An acidic protein surface poses a particular chemical problem: its carboxylates are well solvated, so a binder must repay the water it displaces while making use of whatever nonpolar surface lies between them. The target here, a bacterial cytochrome c domain-containing protein, presented such a site across a helix and neighbouring loops.

Target sequence: MSGIQWPRVKQILDGAMERWKTEHGRDAKMRGAHEGRISWNTKEDLATSSPYDKVLIDPDKVGNGRSAETNLIRILRGPIGGYRRMPSGGPYLTREEIEEIATWIDAGMPD

Starting nanobody (VHH) sequence: DVQLQASGGGSVQAGGSLRLSCVASQNVFRYALTGWYRQVPGSQRERVALIGKSGAKHAGSVEGRFTISRDNAKNSIYLQMNNLKPEDSAVYYCRAFAARNYWGQGTQVTVSS

Modelled complex:
Amino acid sequence: MSGIQWPRVKQILDGAMERWKTEHGRDAKMRGAHEGRISWNTKEDLATSSPYDKVLIDPDKVGNGRSAETNLIRILRGPIGGYRRMPSGGPYLTREEIEEIATWIDAGMPD
Amino acid sequence: DVQLQASGGGSVQAGGSLRLSCVASQNVFRYALTGWYRQVPGSQRERVALIGKSGAKHAGSVEGRFTISRDNAKNSIYLQMNNLKPEDSAVYYCRAFAARNYWGQGTQVTVSS
Repeated sequence: MSGIQWPRVKQILDGAMERWKTEHGRDAKMRGAHEGRISWNTKEDLATSSPYDKVLIDPDKVGNGRSAETNLIRILRGPIGGYRRMPSGGPYLTREEIEEIATWIDAGMPD
Repeated sequence: DVQLQASGGGSVQAGGSLRLSCVASQNVFRYALTGWYRQVPGSQRERVALIGKSGAKHAGSVEGRFTISRDNAKNSIYLQMNNLKPEDSAVYYCRAFAARNYWGQGTQVTVSS
């Protein structure tokens, strides 16, 4: 767990996308509708995402043990205020995959 | 490396206005989550406003009085502060958050009653 870096986080998210495509035969629904899309081609894409006008990774929750309060971790674990758990309809990330991402955020999102 | 330079602070009477500026040494505001924070000595910094791709958000205590804005051509963000109150007195810091986290050095705002 210690030493989790961006390439591993990207690998986890890419893997979730591939599992979702296999299950549904289409693109994953981790992107929002029209204007609220989530992208993670780069760390900057993920870090600056604001789907549906909600900051995905609140800068004030990074590097301080508060990763579970970010909208990213929350929506990976369950629905938020009318938005479905991501990826919509599953398959979902495993507990271990989500914890790796949370650990990475708590470590300050290292490269 | 990105450097942020905050300016525009000063002393003003209650009810007055100030406009804070923050200039970046590189094109960071084009893509970063950016904002203004303020701090009274002995307290934690508090977020006043945040602006990103999907727009701006302001803290409830300043909603309707303060407006964050961005000018990507000038590598700058601003905080227009209207109807200032003594409780707005603080050091104001700009911040840019993306792959890295950058802070300006701060600019003092003092509002006298």

All structures and binding outcomes were computed, and none came from an assay. Residues were numbered sequentially along each chain, without an antibody scheme.

In the starting model, the nanobody's framework Arg47 formed salt bridges with target Asp58 and Asp60, and framework Tyr37 hydrogen-bonded to Asp60. Each trial modified, and was compared with, the best design so far.

The first trial, p.Leu33His, replaced a CDR1 leucine resting against target Thr48, Val55 and Pro59. Predicted affinity was essentially unchanged, and leucine was retained. Histidine preserved those contacts and hydrogen-bonded to the target's Ala47 backbone, a gain perhaps offset by binder Phe97 losing target Val62.

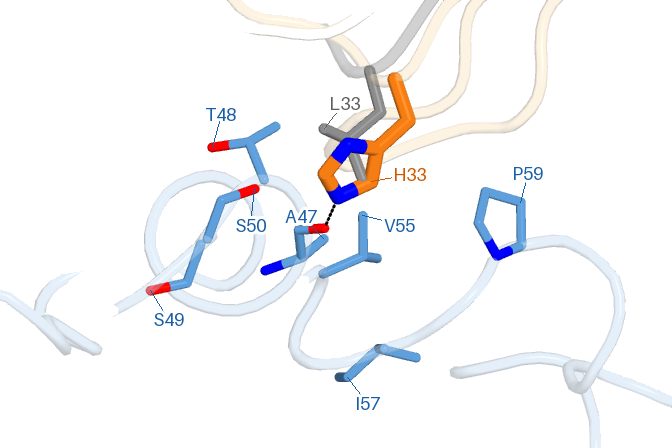
The p.Leu33His replacement (old side chain gray, new orange) beside target Ala47, Thr48, Val55 and Pro59 (blue). Throughout, dashed lines are the polar contacts of just the one model drawn; a bond that most other predictions lack is treated as absent in the text.

Next came p.Ser54Leu + p.Lys57Ser + p.Arg95Phe. In CDR2, Ser54 hydrogen-bonded to target Ser50 and touched Asp53, which binder Lys57 grazed; CDR3 Arg95 bonded to the target's Pro59 backbone and paired with Asp60. Predicted affinity decreased sharply. No reliable binding geometry emerged, although losing the salt bridge was a plausible cost.

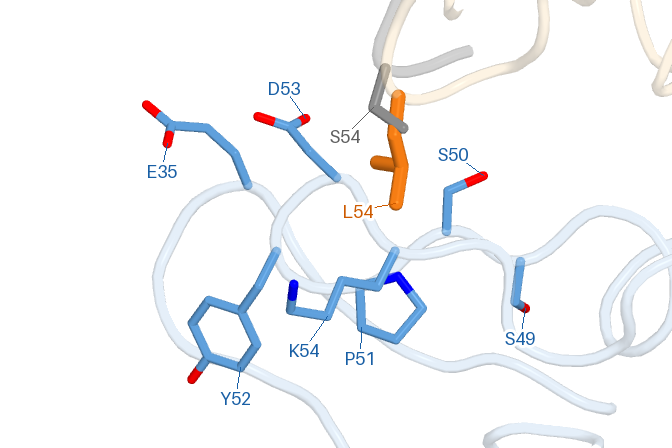
The p.Ser54Leu replacement, overlaid on the earlier pose near target Ser50 and Asp53.

In p.Leu33Ile + p.Phe97Val + p.Ala99Gln, the CDR1 leucine changed alongside two CDR3 residues. Phe97 lay against target Pro59, Val62 and Met109, while Ala99 touched target Glu44 and made a backbone hydrogen bond to Lys43. The variant was a poorer predicted binder. Its placement was uncertain, but valine may have been too short to cover the nonpolar patch.

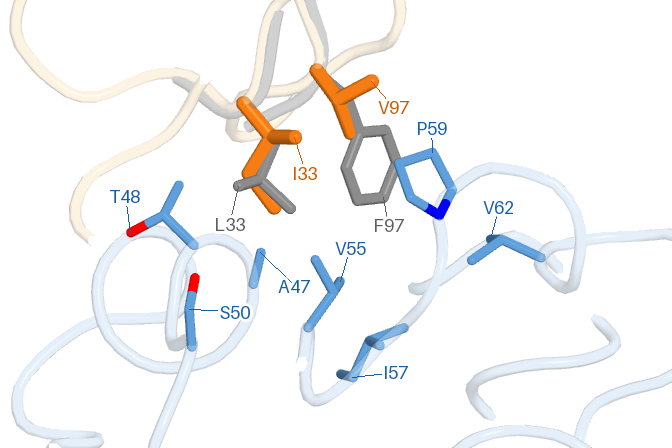
An overlay of p.Leu33Ile + p.Phe97Val on the earlier pose, with target Thr48, Pro59 and Val62.

The pair p.Ser54Asp + p.Ala99Val altered the serine beside target Ser50 and Asp53 and the alanine beside Lys43 and Glu44. Predicted affinity was much lower. Without a dependable model, repulsion from Asp53 and crowding by valine both remained conjectures.

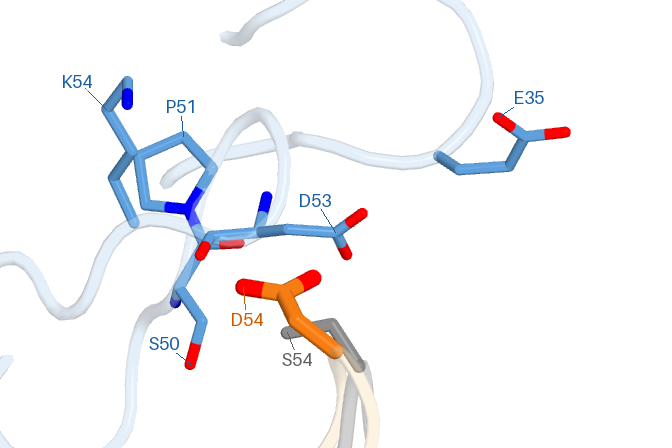
Target Ser50 and Asp53 around p.Ser54Asp, superimposed on the earlier pose.

The single replacement p.Ala99Tyr put an aromatic ring where alanine had met target Lys43 and Glu44. Predicted affinity decreased greatly. The complex could not be modelled convincingly, possibly because there was little room against the helix.

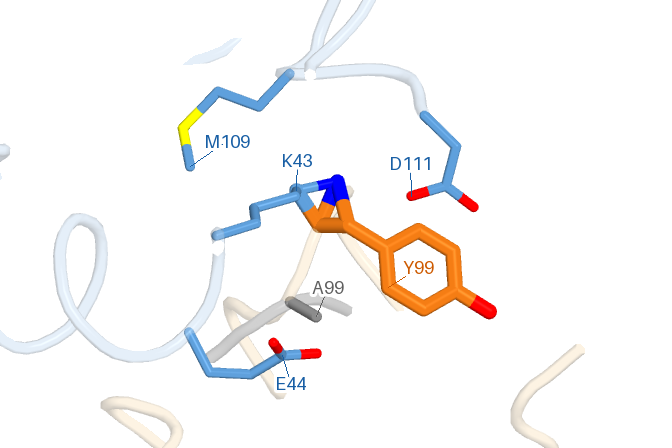
The p.Ala99Tyr replacement among target Lys43, Glu44, Met109 and Asp111.

The trial p.Leu33Met + p.Leu50Thr + p.Lys57Arg changed the leucine on target Thr48, Val55 and Pro59, and two CDR2 residues that brushed Val55 and Asp53, respectively. The result was a far poorer predicted binder. No trustworthy contacts were available to explain why.

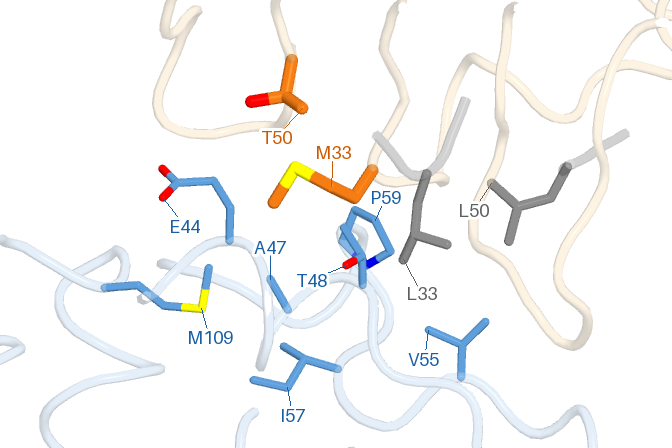
Target Thr48, Val55 and Pro59 beside p.Leu33Met + p.Leu50Thr.

With p.Leu50Trp + p.Ala98Leu, two lightly engaged residues grew: Leu50 had skimmed target Val55, and CDR3 Ala98 target Glu44, Ala47 and Thr48. Predicted affinity was far lower. The binding mode was unresolved, but light contact may not have meant spare room.

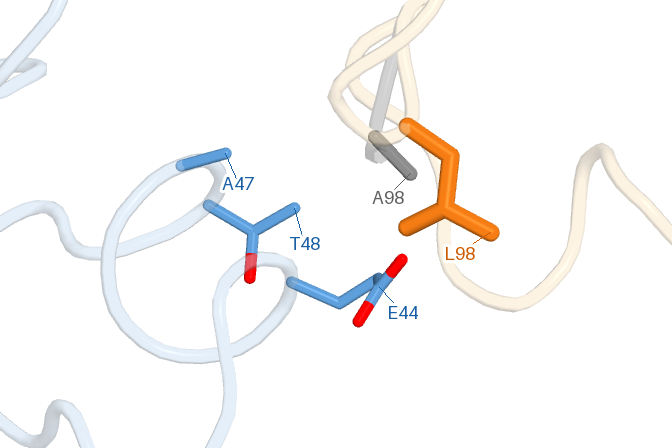
The p.Ala98Leu replacement facing target Glu44, Ala47 and Thr48.

The combination p.Leu33Val + p.Arg95Phe + p.Phe97Trp replaced three residues that all touched target Pro59. Predicted affinity decreased steeply. No clear pose was found; reshaped packing around the proline and the lost charge opposite target Asp60 could both have contributed.

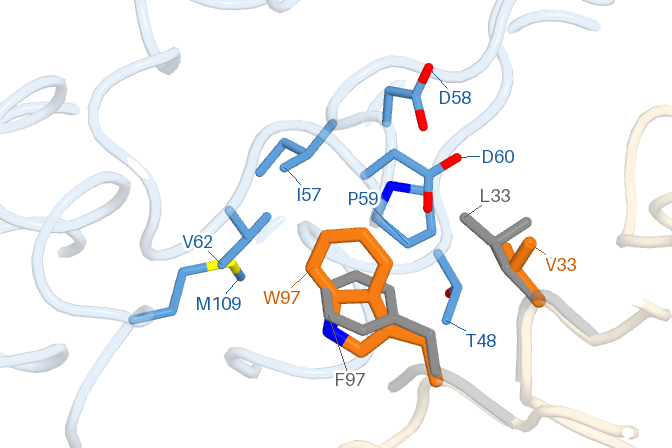
The p.Leu33Val + p.Phe97Trp replacements laid onto the earlier pose, near target Pro59, Val62 and Met109.

The same residues around target Pro59 changed in p.Leu33Ala + p.Arg95Lys + p.Phe97Trp. This was a much poorer predicted binder. It also lacked a reliable pose, so keeping a positive charge at position 95 was apparently insufficient alongside the other replacements.

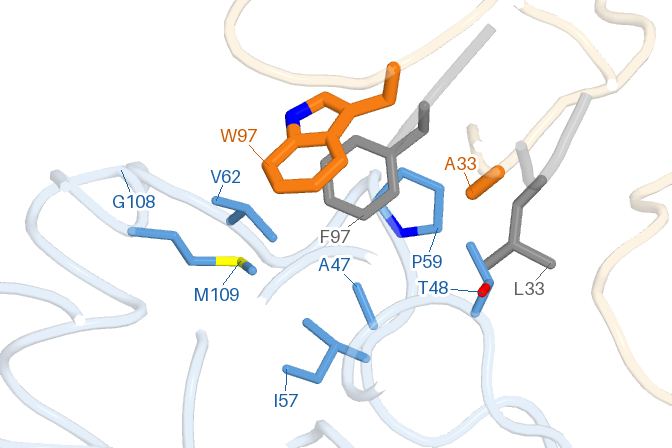
Target Thr48, Pro59, Val62 and Met109 around p.Leu33Ala + p.Phe97Trp.

In p.Ser54Tyr + p.Ala98Phe, rings replaced the serine bonded to target Ser50 and the alanine grazing the target helix. Predicted affinity was lower. Added bulk or a lost hydrogen bond might have been responsible, but the model was too uncertain to tell.

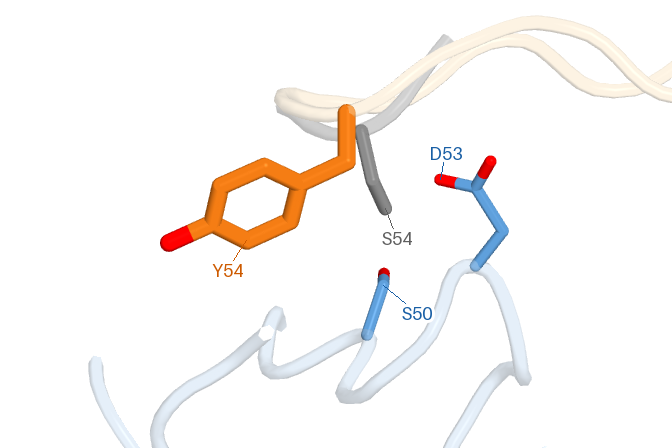
The p.Ser54Tyr replacement beside target Ser50 and Asp53.

The replacement p.Ala99Gly removed the methyl group from the residue that touched target Glu44 and bonded to Lys43. Predicted affinity increased greatly, and this became the best design so far. Glycine only brushed target Lys43, Ala47, Gly108 and Met109, while binder Tyr31 and Phe97 lost target Glu44 and Val62, respectively. The contacts therefore did not explain the gain. Glycine may have relieved crowding or backbone strain, consistent with the results for larger residues here.

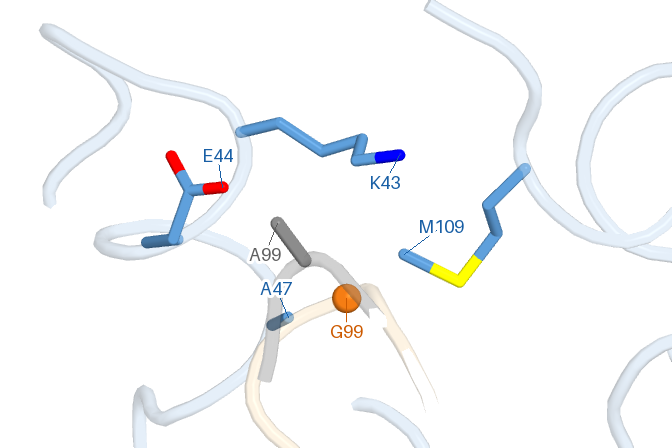
The p.Ala99Gly replacement near target Lys43, Glu44, Ala47 and Met109.

On this background, p.Leu33His + p.Ala98Asn replaced a leucine now touching target Val55 and Pro59, and the alanine skimming the helix. The variant was a better predicted binder, and both replacements were kept. His33 added contact with target Thr48 and a hydrogen bond to the Ala47 backbone, while Asn98 rested on target Glu44. Binder Phe97 regained Val62, although binder Arg100 approached the like-charged target Lys43. Histidine's earlier neutral result pointed to asparagine, but the changed background left the credit uncertain.

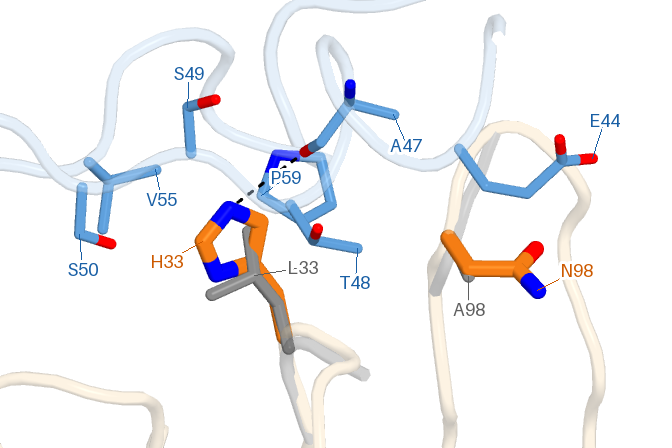
Target Glu44, Ala47, Thr48 and Pro59 alongside p.Leu33His + p.Ala98Asn.

Next, p.Phe97Tyr added a hydroxyl to the ring lying on target Pro59, Val62 and Met109. Predicted affinity was much lower. Tyrosine kept the first two contacts but lost Met109, suggesting that this nonpolar patch accommodated a polar group badly.

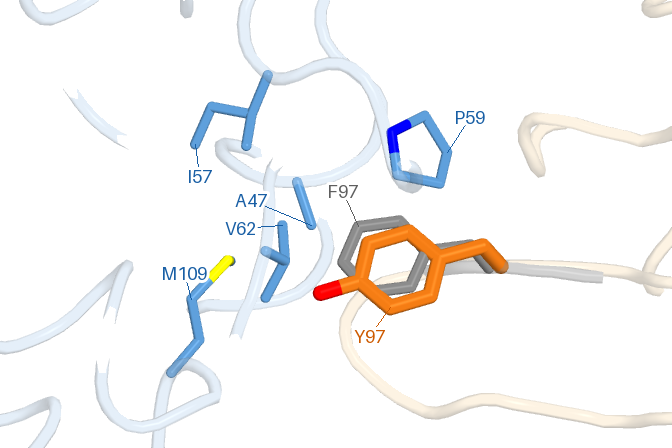
The p.Phe97Tyr replacement against target Pro59, Val62 and Met109.

The pair p.Leu50Trp + p.Arg95Tyr replaced the leucine near target Val55 and the arginine holding Pro59 and Asp60. Predicted affinity decreased sharply. No credible complex emerged; tyrosine could not supply the salt bridge, though tryptophan's bulk may also have mattered.

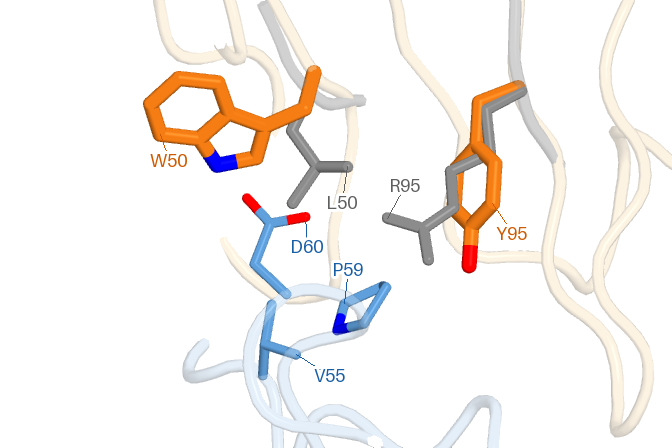
An overlay of p.Leu50Trp + p.Arg95Tyr on the earlier pose, with target Val55, Pro59 and Asp60.

The trial p.Gly52Leu + p.Gly55Asn + p.Arg100Tyr changed two CDR2 glycines without stable target contacts, and a CDR3 arginine that paired with target Asp111 but sat near Lys43. Predicted affinity was higher, and all three were carried forward. Leu52 settled against target Asp53 and Val55, Asn55 remained unengaged, and Tyr100 lay along target Lys43, Glu44 and Asp111, hydrogen-bonding to the last. Binder Ser54 recovered its bond to Ser50 and binder Phe97 reached Ala47, whereas His33 retained only target Thr48. New packing and relief of charge repulsion were plausible causes, though neither was isolated.

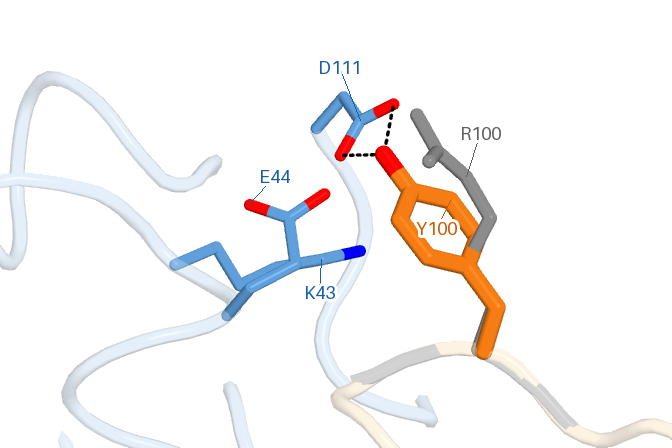
The p.Arg100Tyr replacement beside target Lys43, Glu44 and Asp111.

In p.Lys53Gln + p.Asn98Tyr, the outgoing CDR2 lysine had hydrogen-bonded to target Thr48, and the asparagine had touched Glu44. This gave a far poorer predicted binder. Gln53 merely grazed target Thr48 and Ser50, and binder Ser54 lost its hydrogen bond. These losses may have outweighed Tyr98 lying on target Glu44 and Thr48 and His33 regaining target Pro59.

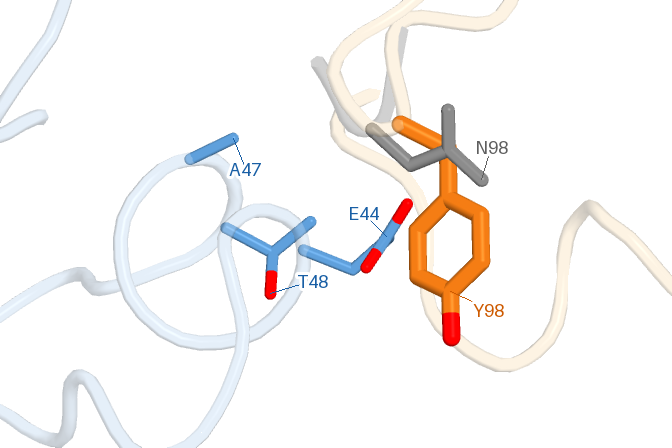
Target Glu44, Ala47 and Thr48 around p.Asn98Tyr.

The pair p.Arg95Lys + p.Asn98Val altered the arginine on target Pro59 and Asp60 and the asparagine on Glu44. Predicted affinity was far lower. Lysine kept the salt bridge but lost Pro59, valine scarcely reached the helix, and binder Tyr100 no longer packed against target Glu44 or Asp111. Arginine's branched guanidinium group probably offered more than charge, although valine may have shared the cost.

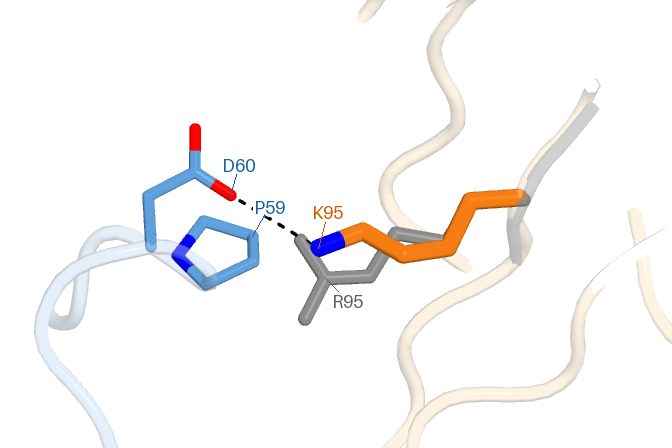
The p.Arg95Lys replacement opposite target Pro59 and Asp60.

The replacement p.Gly99Glu introduced a carboxylate where glycine had brushed target Lys43, Ala47, Gly108 and Met109. Predicted affinity decreased greatly. The pose was uncertain, but the result again suggested little tolerance for a side chain here, perhaps compounded by nearby target acids.

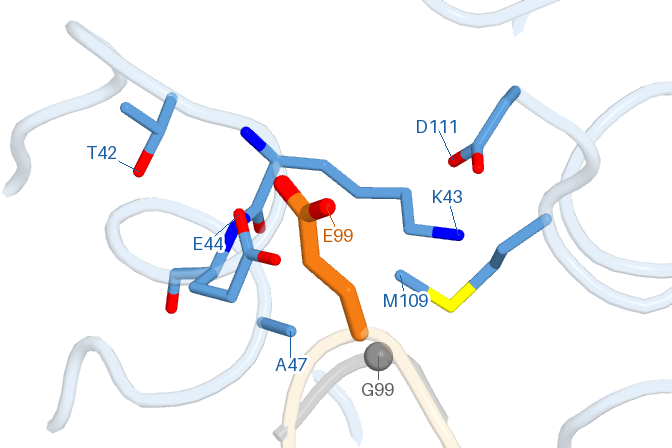
The p.Gly99Glu replacement superimposed on the earlier pose, near target Lys43, Glu44 and Asp111.

The best design overall carried p.Leu33His + p.Gly52Leu + p.Gly55Asn + p.Ala98Asn + p.Ala99Gly + p.Arg100Tyr. It was a far better predicted binder than the starting nanobody, with a confidently modelled interface.

Final sequence: DVQLQASGGGSVQAGGSLRLSCVASQNVFRYAHTGWYRQVPGSQRERVALILKSNAKHAGSVEGRFTISRDNAKNSIYLQMNNLKPEDSAVYYCRAFNGYNYWGQGTQVTVSS

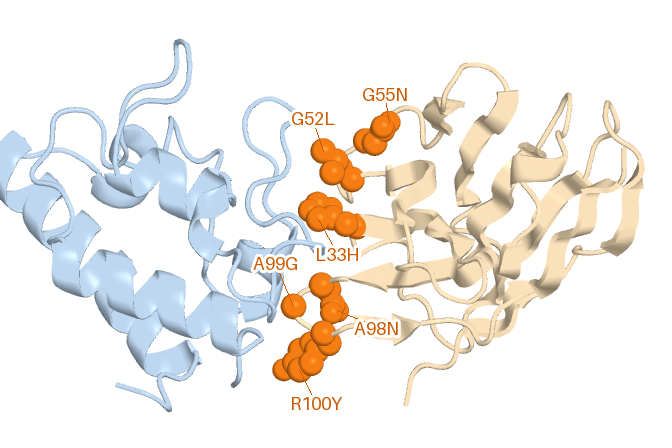
The final complex, with the target pale blue, the binder pale orange and side chains differing from the start as orange spheres.

Taken together, the predictions favored a binder that met target Asp58 and Asp60 with Arg47, Tyr37 and Arg95, and covered target Pro59 and Met109 with the nonpolar ring of Phe97. The clearest single preference was for glycine at binder position 99. Around this core, the favored design placed polar His33, Lys53, Ser54 and Asn98 along target Thr48, Ser50 and Glu44, aliphatic Leu52 on target Val55, and uncharged Tyr100 between target Lys43 and Asp111. The predictions argued directly against large side chains at position 99 and a hydroxyl on the ring at 97. Replacing Arg95, Ser54 or Leu50 also consistently accompanied lower predicted affinity, although those changes were only ever tried in combination with others.